Fitting a nanobody to bacterial histidinol-phosphatase

The nanobody covers a patch of bacterial histidinol-phosphatase where loops run between helices and strands, offering a mix of hydrophobic side chains, charges and exposed backbone. All structures and binding effects here are computed, and none comes from an experiment.

Target sequence: MINPKSDGHVHTRLCHHATGEMEEYVVAAIAKELEELIFLEHLECGIRYREATWLTEDDFAAYHCEGQRLQQVYGDRLRIGLGVEVGYNPRQAAEIIEFLQRYTWDRVGISFHYYEIDGHHYNVVSRRKANLDPLGKQGVERVISDYFATLLEAVEVLPGTVLCHLDAVLRHHPEVHFAGAHRRQITEIFQAMLEKGMALEVNTSGFSHRGEQYPAREILEEAIALGVPLVAGSDAHRPSEVGRHFERLP

Starting nanobody: QVQLQESGGGLVQPGGSLRLSCAASGLIVFIRFMGWFRQAPGKEREFVAMIRRASGRTDYADSVKGRFTISRDNGKNTVYLQMDSLKPEDTAVYYCAAGNGEYSTLTSEELYRSWGQGTQVTVSS

This is the structural model for those sequences.
Amino acid sequence: MINPKSDGHVHTRLCHHATGEMEEYVVAAIAKELEELIFLEHLECGIRYREATWLTEDDFAAYHCEGQRLQQVYGDRLRIGLGVEVGYNPRQAAEIIEFLQRYTWDRVGISFHYYEIDGHHYNVVSRRKANLDPLGKQGVERVISDYFATLLEAVEVLPGTVLCHLDAVLRHHPEVHFAGAHRRQITEIFQAMLEKGMALEVNTSGFSHRGEQYPAREILEEAIALGVPLVAGSDAHRPSEVGRHFERLP
Amino acid sequence: QVQLQESGGGLVQPGGSLRLSCAASGLIVFIRFMGWFRQAPGKEREFVAMIRRASGRTDYADSVKGRFTISRDNGKNTVYLQMDSLKPEDTAVYYCAAGNGEYSTLTSEELYRSWGQGTQVTVSS
Repeated sequence: MINPKSDGHVHTRLCHHATGEMEEYVVAAIAKELEELIFLEHLECGIRYREATWLTEDDFAAYHCEGQRLQQVYGDRLRIGLGVEVGYNPRQAAEIIEFLQRYTWDRVGISFHYYEIDGHHYNVVSRRKANLDPLGKQGVERVISDYFATLLEAVEVLPGTVLCHLDAVLRHHPEVHFAGAHRRQITEIFQAMLEKGMALEVNTSGFSHRGEQYPAREILEEAIALGVPLVAGSDAHRPSEVGRHFERLP
Repeated sequence: QVQLQESGGGLVQPGGSLRLSCAASGLIVFIRFMGWFRQAPGKEREFVAMIRRASGRTDYADSVKGRFTISRDNGKNTVYLQMDSLKPEDTAVYYCAAGNGEYSTLTSEELYRSWGQGTQVTVSS
């Protein structure tokens, strides 16, 4: 059963794409009467993209230091977890694992954000034409198929504990559609997750982006039928988004 | 990929104490929780205690509550089981175990994917 008092996926200004200090998120979580807040900051390795919207090594050191301080200060009012959202790059699996070994994590979230075309990477969840146009030229069906294949590899290879926003691929592309073959790939991912004891994230940012959570209702119902555990995440990028849409959790 | 090495077992009188240690090595990031199980001769292996590496939250079998304490030192990738007020019924091979995943209850042995070789604890007058 999903816990509506736990927001397991928030970012901070450290990822260079969100606003607010870590403490502001903690205060917001307490104000929303949450019992648990888990930060899940971006790790991307070997990505050639127009801008770095992820934490550096120095950023992660600061993140852990401040996170431990907040755990000490607020620990009897809110359980605070320090996690990571891994953007899997199949060319960098060993490097990702090596980095992850440097810290003890409350959560290791698995995502795939950057699709490689001719040595350059494009963000598969972006609304920018600079991403959508090259991805569309590769073929929407092909990009989706590669996305799910890459997620399956990440589940098998990485020490993930949660699969983040499963069906967010090309969420802003007008032609996005999951064929029968894609649905079979999703089933394989769920089976691999069960083998690994992973949970599926019900990501409420989807209500803001497309009118329903990630994953879509039909996919979520399949996960439940297979016995995949569920966790909630807001994917907050500002303190006011902590716990957003949690009244709509299944 | 992950190796677990127990130490600290031995022979002790009823009412005595022992401290077990379990050092983890290899790909430590694949370990989210660690615990102890025990198996007495002719009996099935049973849960004793567990600890979550990141949060430090613990759980204990009813038969050992108040007598056994599990703790961790993440800097050494080691967990400890302090066993006090030992009874003859505590005689068993004690196994360290480790696992990964998002589970609410960690008392079932099938959730633990890595196991040590075991260390004998004998409580006898």

At the start, V29 and F30 in the binder's CDR1 loop sit around target P159, CDR2 lies by target R79 and D106, and E102 in CDR3 pairs with target R107. Numbering is sequential along each chain. Each step makes its swaps in the incumbent, the best binder so far.

Step 1 makes A54R in CDR2, and predicted binding is far weaker. Alanine rests against target D106, whereas the arginine variant cannot be placed reliably. The site may lack room for a long side chain, even one whose charge complements aspartate. Alanine stays.

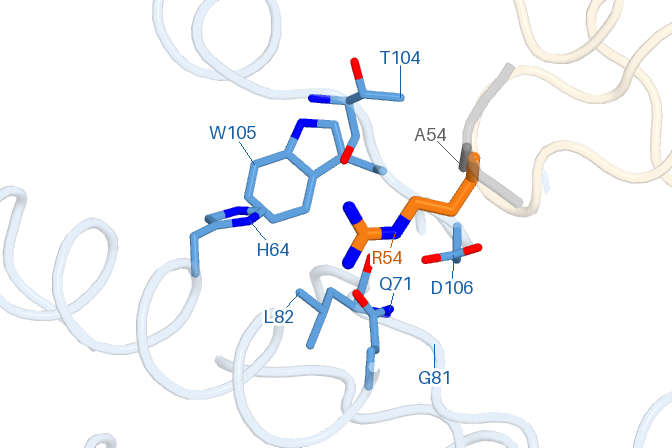
A54R laid onto the earlier pose near target T104, W105 and D106, with the old side chain gray, the new one orange and target residues blue. Dashes in these pictures mark polar contacts in a single prediction; the description keeps to bonds found in a majority of the models.

Step 2 combines S55H in CDR2 with E102W, giving much weaker predicted binding. Binder S55 only grazes target D106, but E102 forms a salt bridge with target R107, hydrogen-bonds to T161 and G197, and lies against T161, V162 and A199. The variant has no dependable pose and is dropped. Replacing that acid with a bulky neutral ring is the likelier cause, though the swaps are not tested apart.

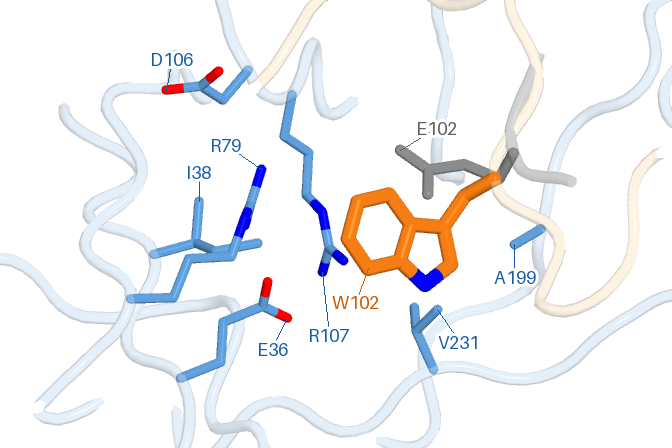
E102W with target R107, A199 and V231.

Step 3 tries F30M, and predicted binding again weakens sharply. The phenylalanine nestles among target I97, L158 and P159; with methionine, the binder's placement is uncertain. A flexible chain probably cannot stand in for the broad, rigid ring, which is retained.

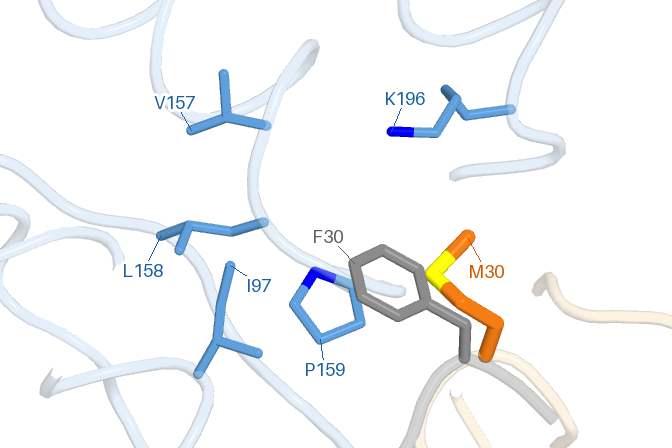
F30M beside target I97, L158 and P159.

With E102D in step 4, predicted binding is far weaker. Aspartate keeps the charge but is one carbon shorter, and it loses the bridge to target R107, merely brushing V231. The binder shifts, and CDR1 gives up contacts with target I97, Q101 and W105. Charge without reach appears insufficient, so glutamate remains.

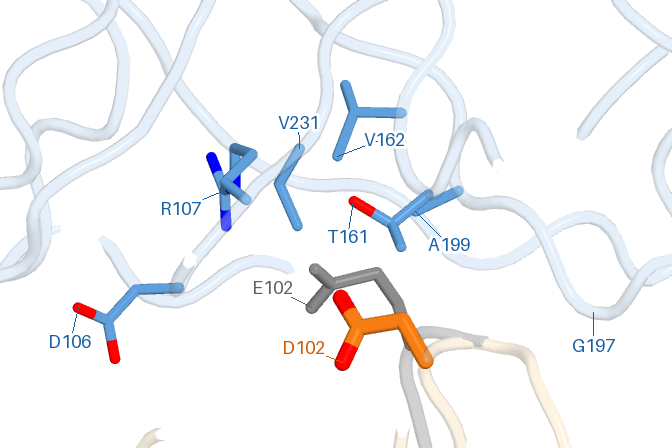
E102D among target R107, T161, G197 and V231.

Step 5 introduces Y103R in CDR3, and predicted binding is stronger. Tyrosine simply leans on target G197, while arginine also hydrogen-bonds to its backbone and extends to P229. Elsewhere, binder A54 meets target T104 and binder N100 bonds to the backbone of target G160, although CDR1 loses hydrogen bonds to target Q101 and W105. A long hydrogen-bond donor seems to suit this exposed backbone. The variant becomes the incumbent.

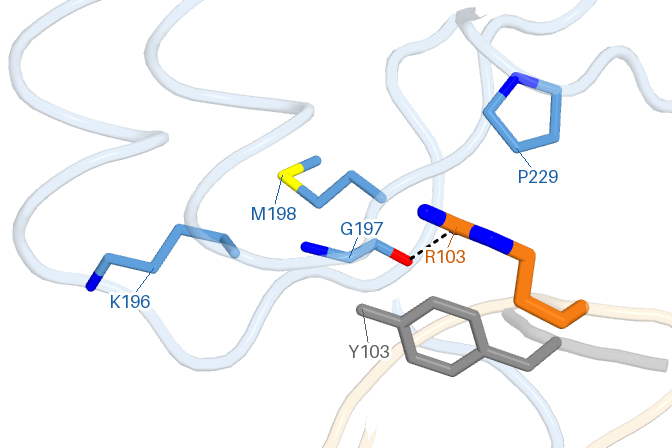
Y103R next to target G197 and P229.

Step 6 pairs V29Y with R103H and leaves predicted binding much weaker. In the incumbent, valine fits against target L100, Q101 and P159, and arginine holds target G197. No trustworthy pose emerges for the variant. Tyrosine may be too large, histidine too short, or both, and neither is kept.

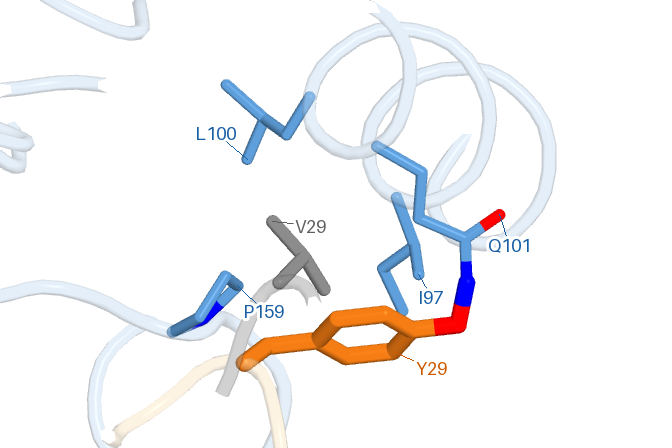
V29Y near target L100, Q101 and P159.

In step 7, R32H in CDR1 and G101A in CDR3 together strengthen predicted binding. Binder R32, by now bonded to the backbone of target P159, gives way to a histidine that bonds to the backbone of target W105 and rests on T161. Alanine turns glycine's glancing contact with target G197 into packing, and binder R53 reaches target T104. Either swap could supply the gain, and both carry forward.

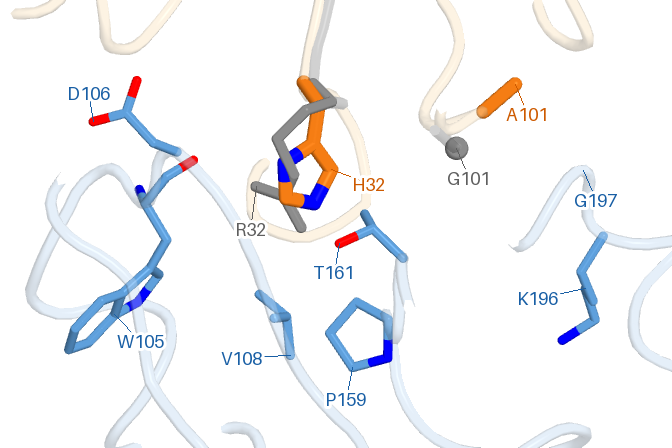
R32H and G101A with target W105, P159, T161 and G197.

Step 8 makes S55N and R57I in CDR2, with predicted binding essentially unchanged. Isoleucine removes a positive charge close to target R79 but also gives up the packing there, while asparagine only skims target R79 and D106. Binder I28 regains its hydrogen bond to target Q101, and binder F30 its contact with target I97. Gains and losses may cancel, and the incumbent stands.

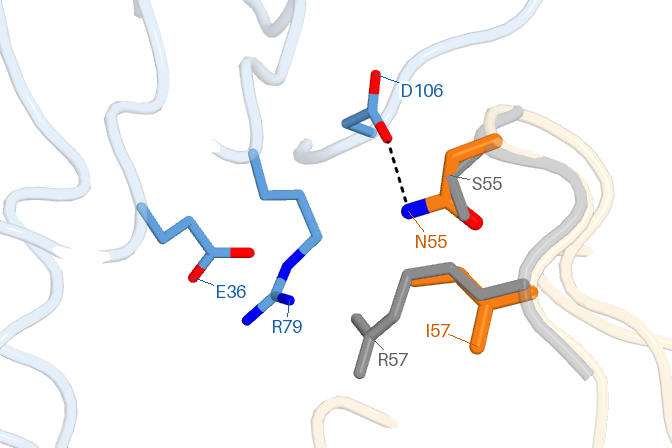
S55N and R57I by target E36, R79 and D106.

Step 9 brings L27P and V29I into CDR1, and predicted binding is weaker. Proline loses leucine's faint touch on target Q101, while isoleucine meets the same target residues as valine: L100, Q101 and P159. These contacts hardly explain the decline, though proline might restrict the loop or isoleucine crowd it. Both are discarded.

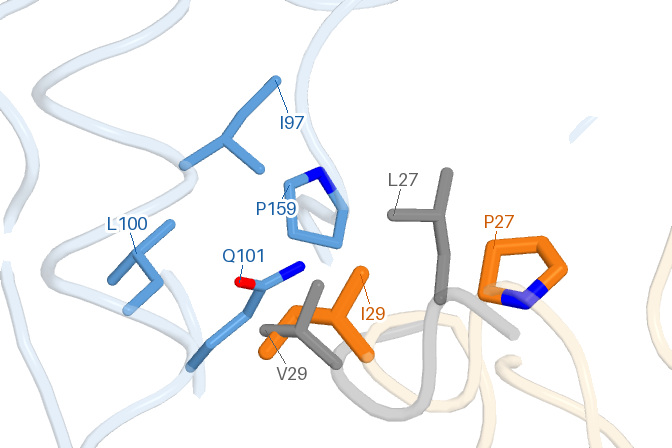
L27P and V29I near target L100, Q101 and P159.

For S55R in step 10, predicted binding is far weaker. Where serine scarcely reaches target D106, arginine lies against Q71 and D106 and bonds to the backbone of I80. Binder R57, however, loses its packing on target R79. Another positive charge near those two arginines may cost more than the new contacts return. Serine stays.

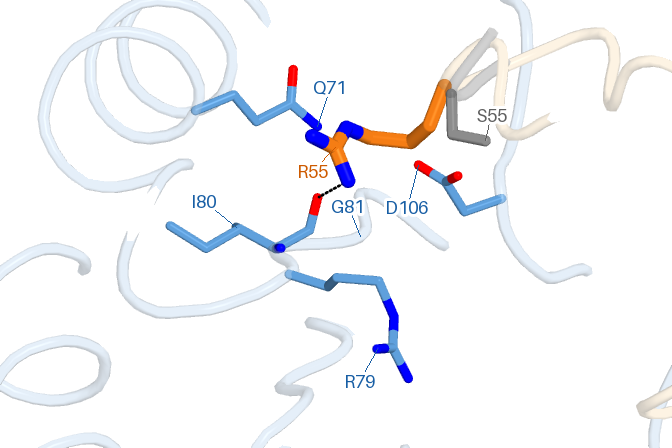
S55R among target Q71, R79, I80 and D106.

Step 11 changes CDR3 with R103Y and R113S, greatly weakening predicted binding. The two arginines donate hydrogen bonds to the target backbone, at G197 and E195 respectively, and without them the binder has no reliable placement. Step 5 already favors arginine over tyrosine at binder position 103, so the share owed to R113S is unknown. Both arginines remain.

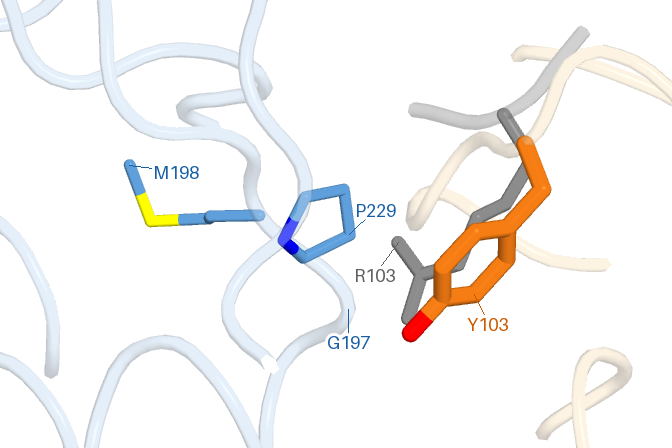
R103Y laid onto the earlier pose beside target G197, M198 and P229.

Step 12, V29M with R103L, also yields much weaker predicted binding. The pose is uncertain, but leucine's side chain cannot make arginine's hydrogen bond to target G197, and methionine may fit less neatly than valine against target L100, Q101 and P159. The incumbent is retained.

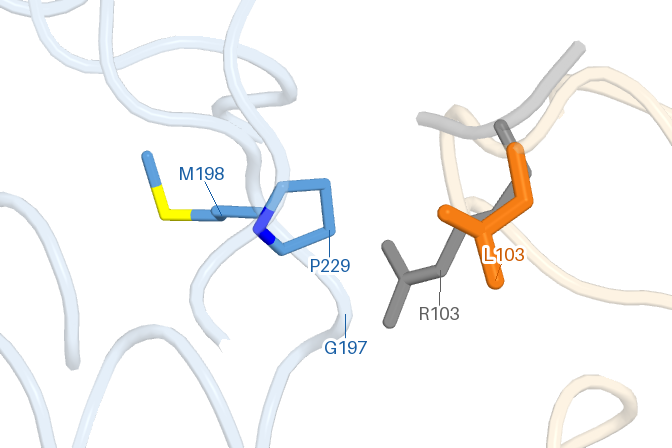
R103L laid onto the earlier pose near target G197, M198 and P229.

After H32N and R57S in step 13, predicted binding is stronger. Asparagine gives up histidine's bond to target W105 and only brushes T161, while serine leaves target R79 alone. Binder A54 loses contact with target T104 and W105, but binder I28 bonds to target Q101 again, and binder F30 adds target I97 and V157. Less repulsion and a better seated CDR1 may both help, although step 8 shares several of these changes without benefit. The pair enters the incumbent, with neither swap isolated.

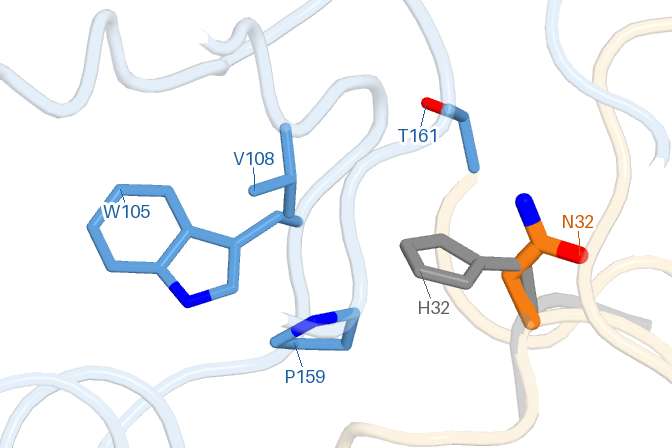
H32N with target W105, P159 and T161.

Step 14 applies N32R and S55T, and predicted binding becomes far weaker. Arginine bonds to the backbone of target D106 and presses on T161, which asparagine only grazes; threonine, like serine, hardly touches D106. Meanwhile binder F30 loses target I97 and V157. The larger residue at binder position 32 may unseat the ring, though threonine could contribute. Neither swap is adopted.

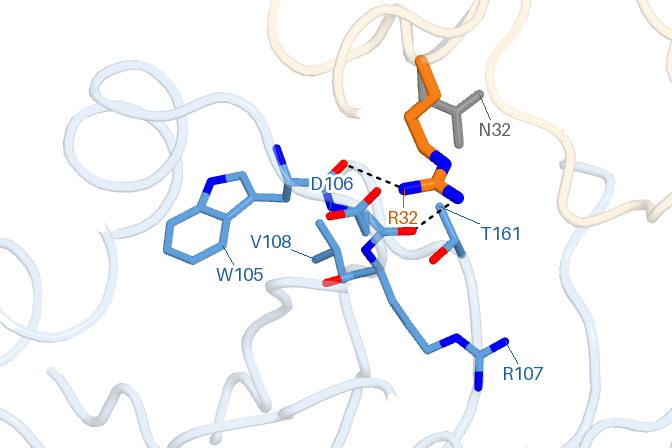
N32R beside target W105, D106 and T161.

The best design is the incumbent from step 13, which differs from the start by R32N, R57S, G101A and Y103R. Its predicted binding is far stronger than the starting nanobody's, and its interface is modelled with confidence.

Final nanobody: QVQLQESGGGLVQPGGSLRLSCAASGLIVFINFMGWFRQAPGKEREFVAMIRRASGSTDYADSVKGRFTISRDNGKNTVYLQMDSLKPEDTAVYYCAAGNAERSTLTSEELYRSWGQGTQVTVSS

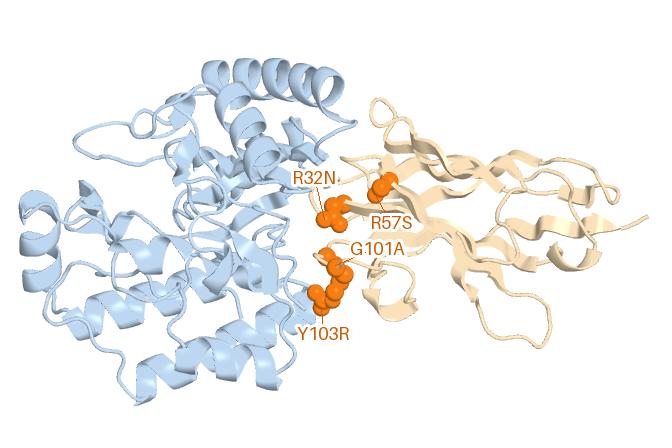
The final complex, with the target pale blue, the binder pale orange and side chains that differ from the start as orange spheres.

Against this target, the predictions favor a hydrophobic grip from CDR1 and a charged, hydrogen-bonding grip from CDR3. In CDR1, that means a compact valine at 29 against target L100, Q101 and P159, and an aromatic ring at 30 over target I97, V157, L158 and P159. In CDR3, it means a glutamate at 102 long enough to reach target R107, and an arginine at 103 for the backbone of target G197. Binder A101, R113, N32 and S57 also belong to the favored combination, though their support comes only from paired swaps. The predictions argue against arginine at binder positions 54 and 55, against shortening the acid at 102, and against trading the ring at 30 for a flexible chain.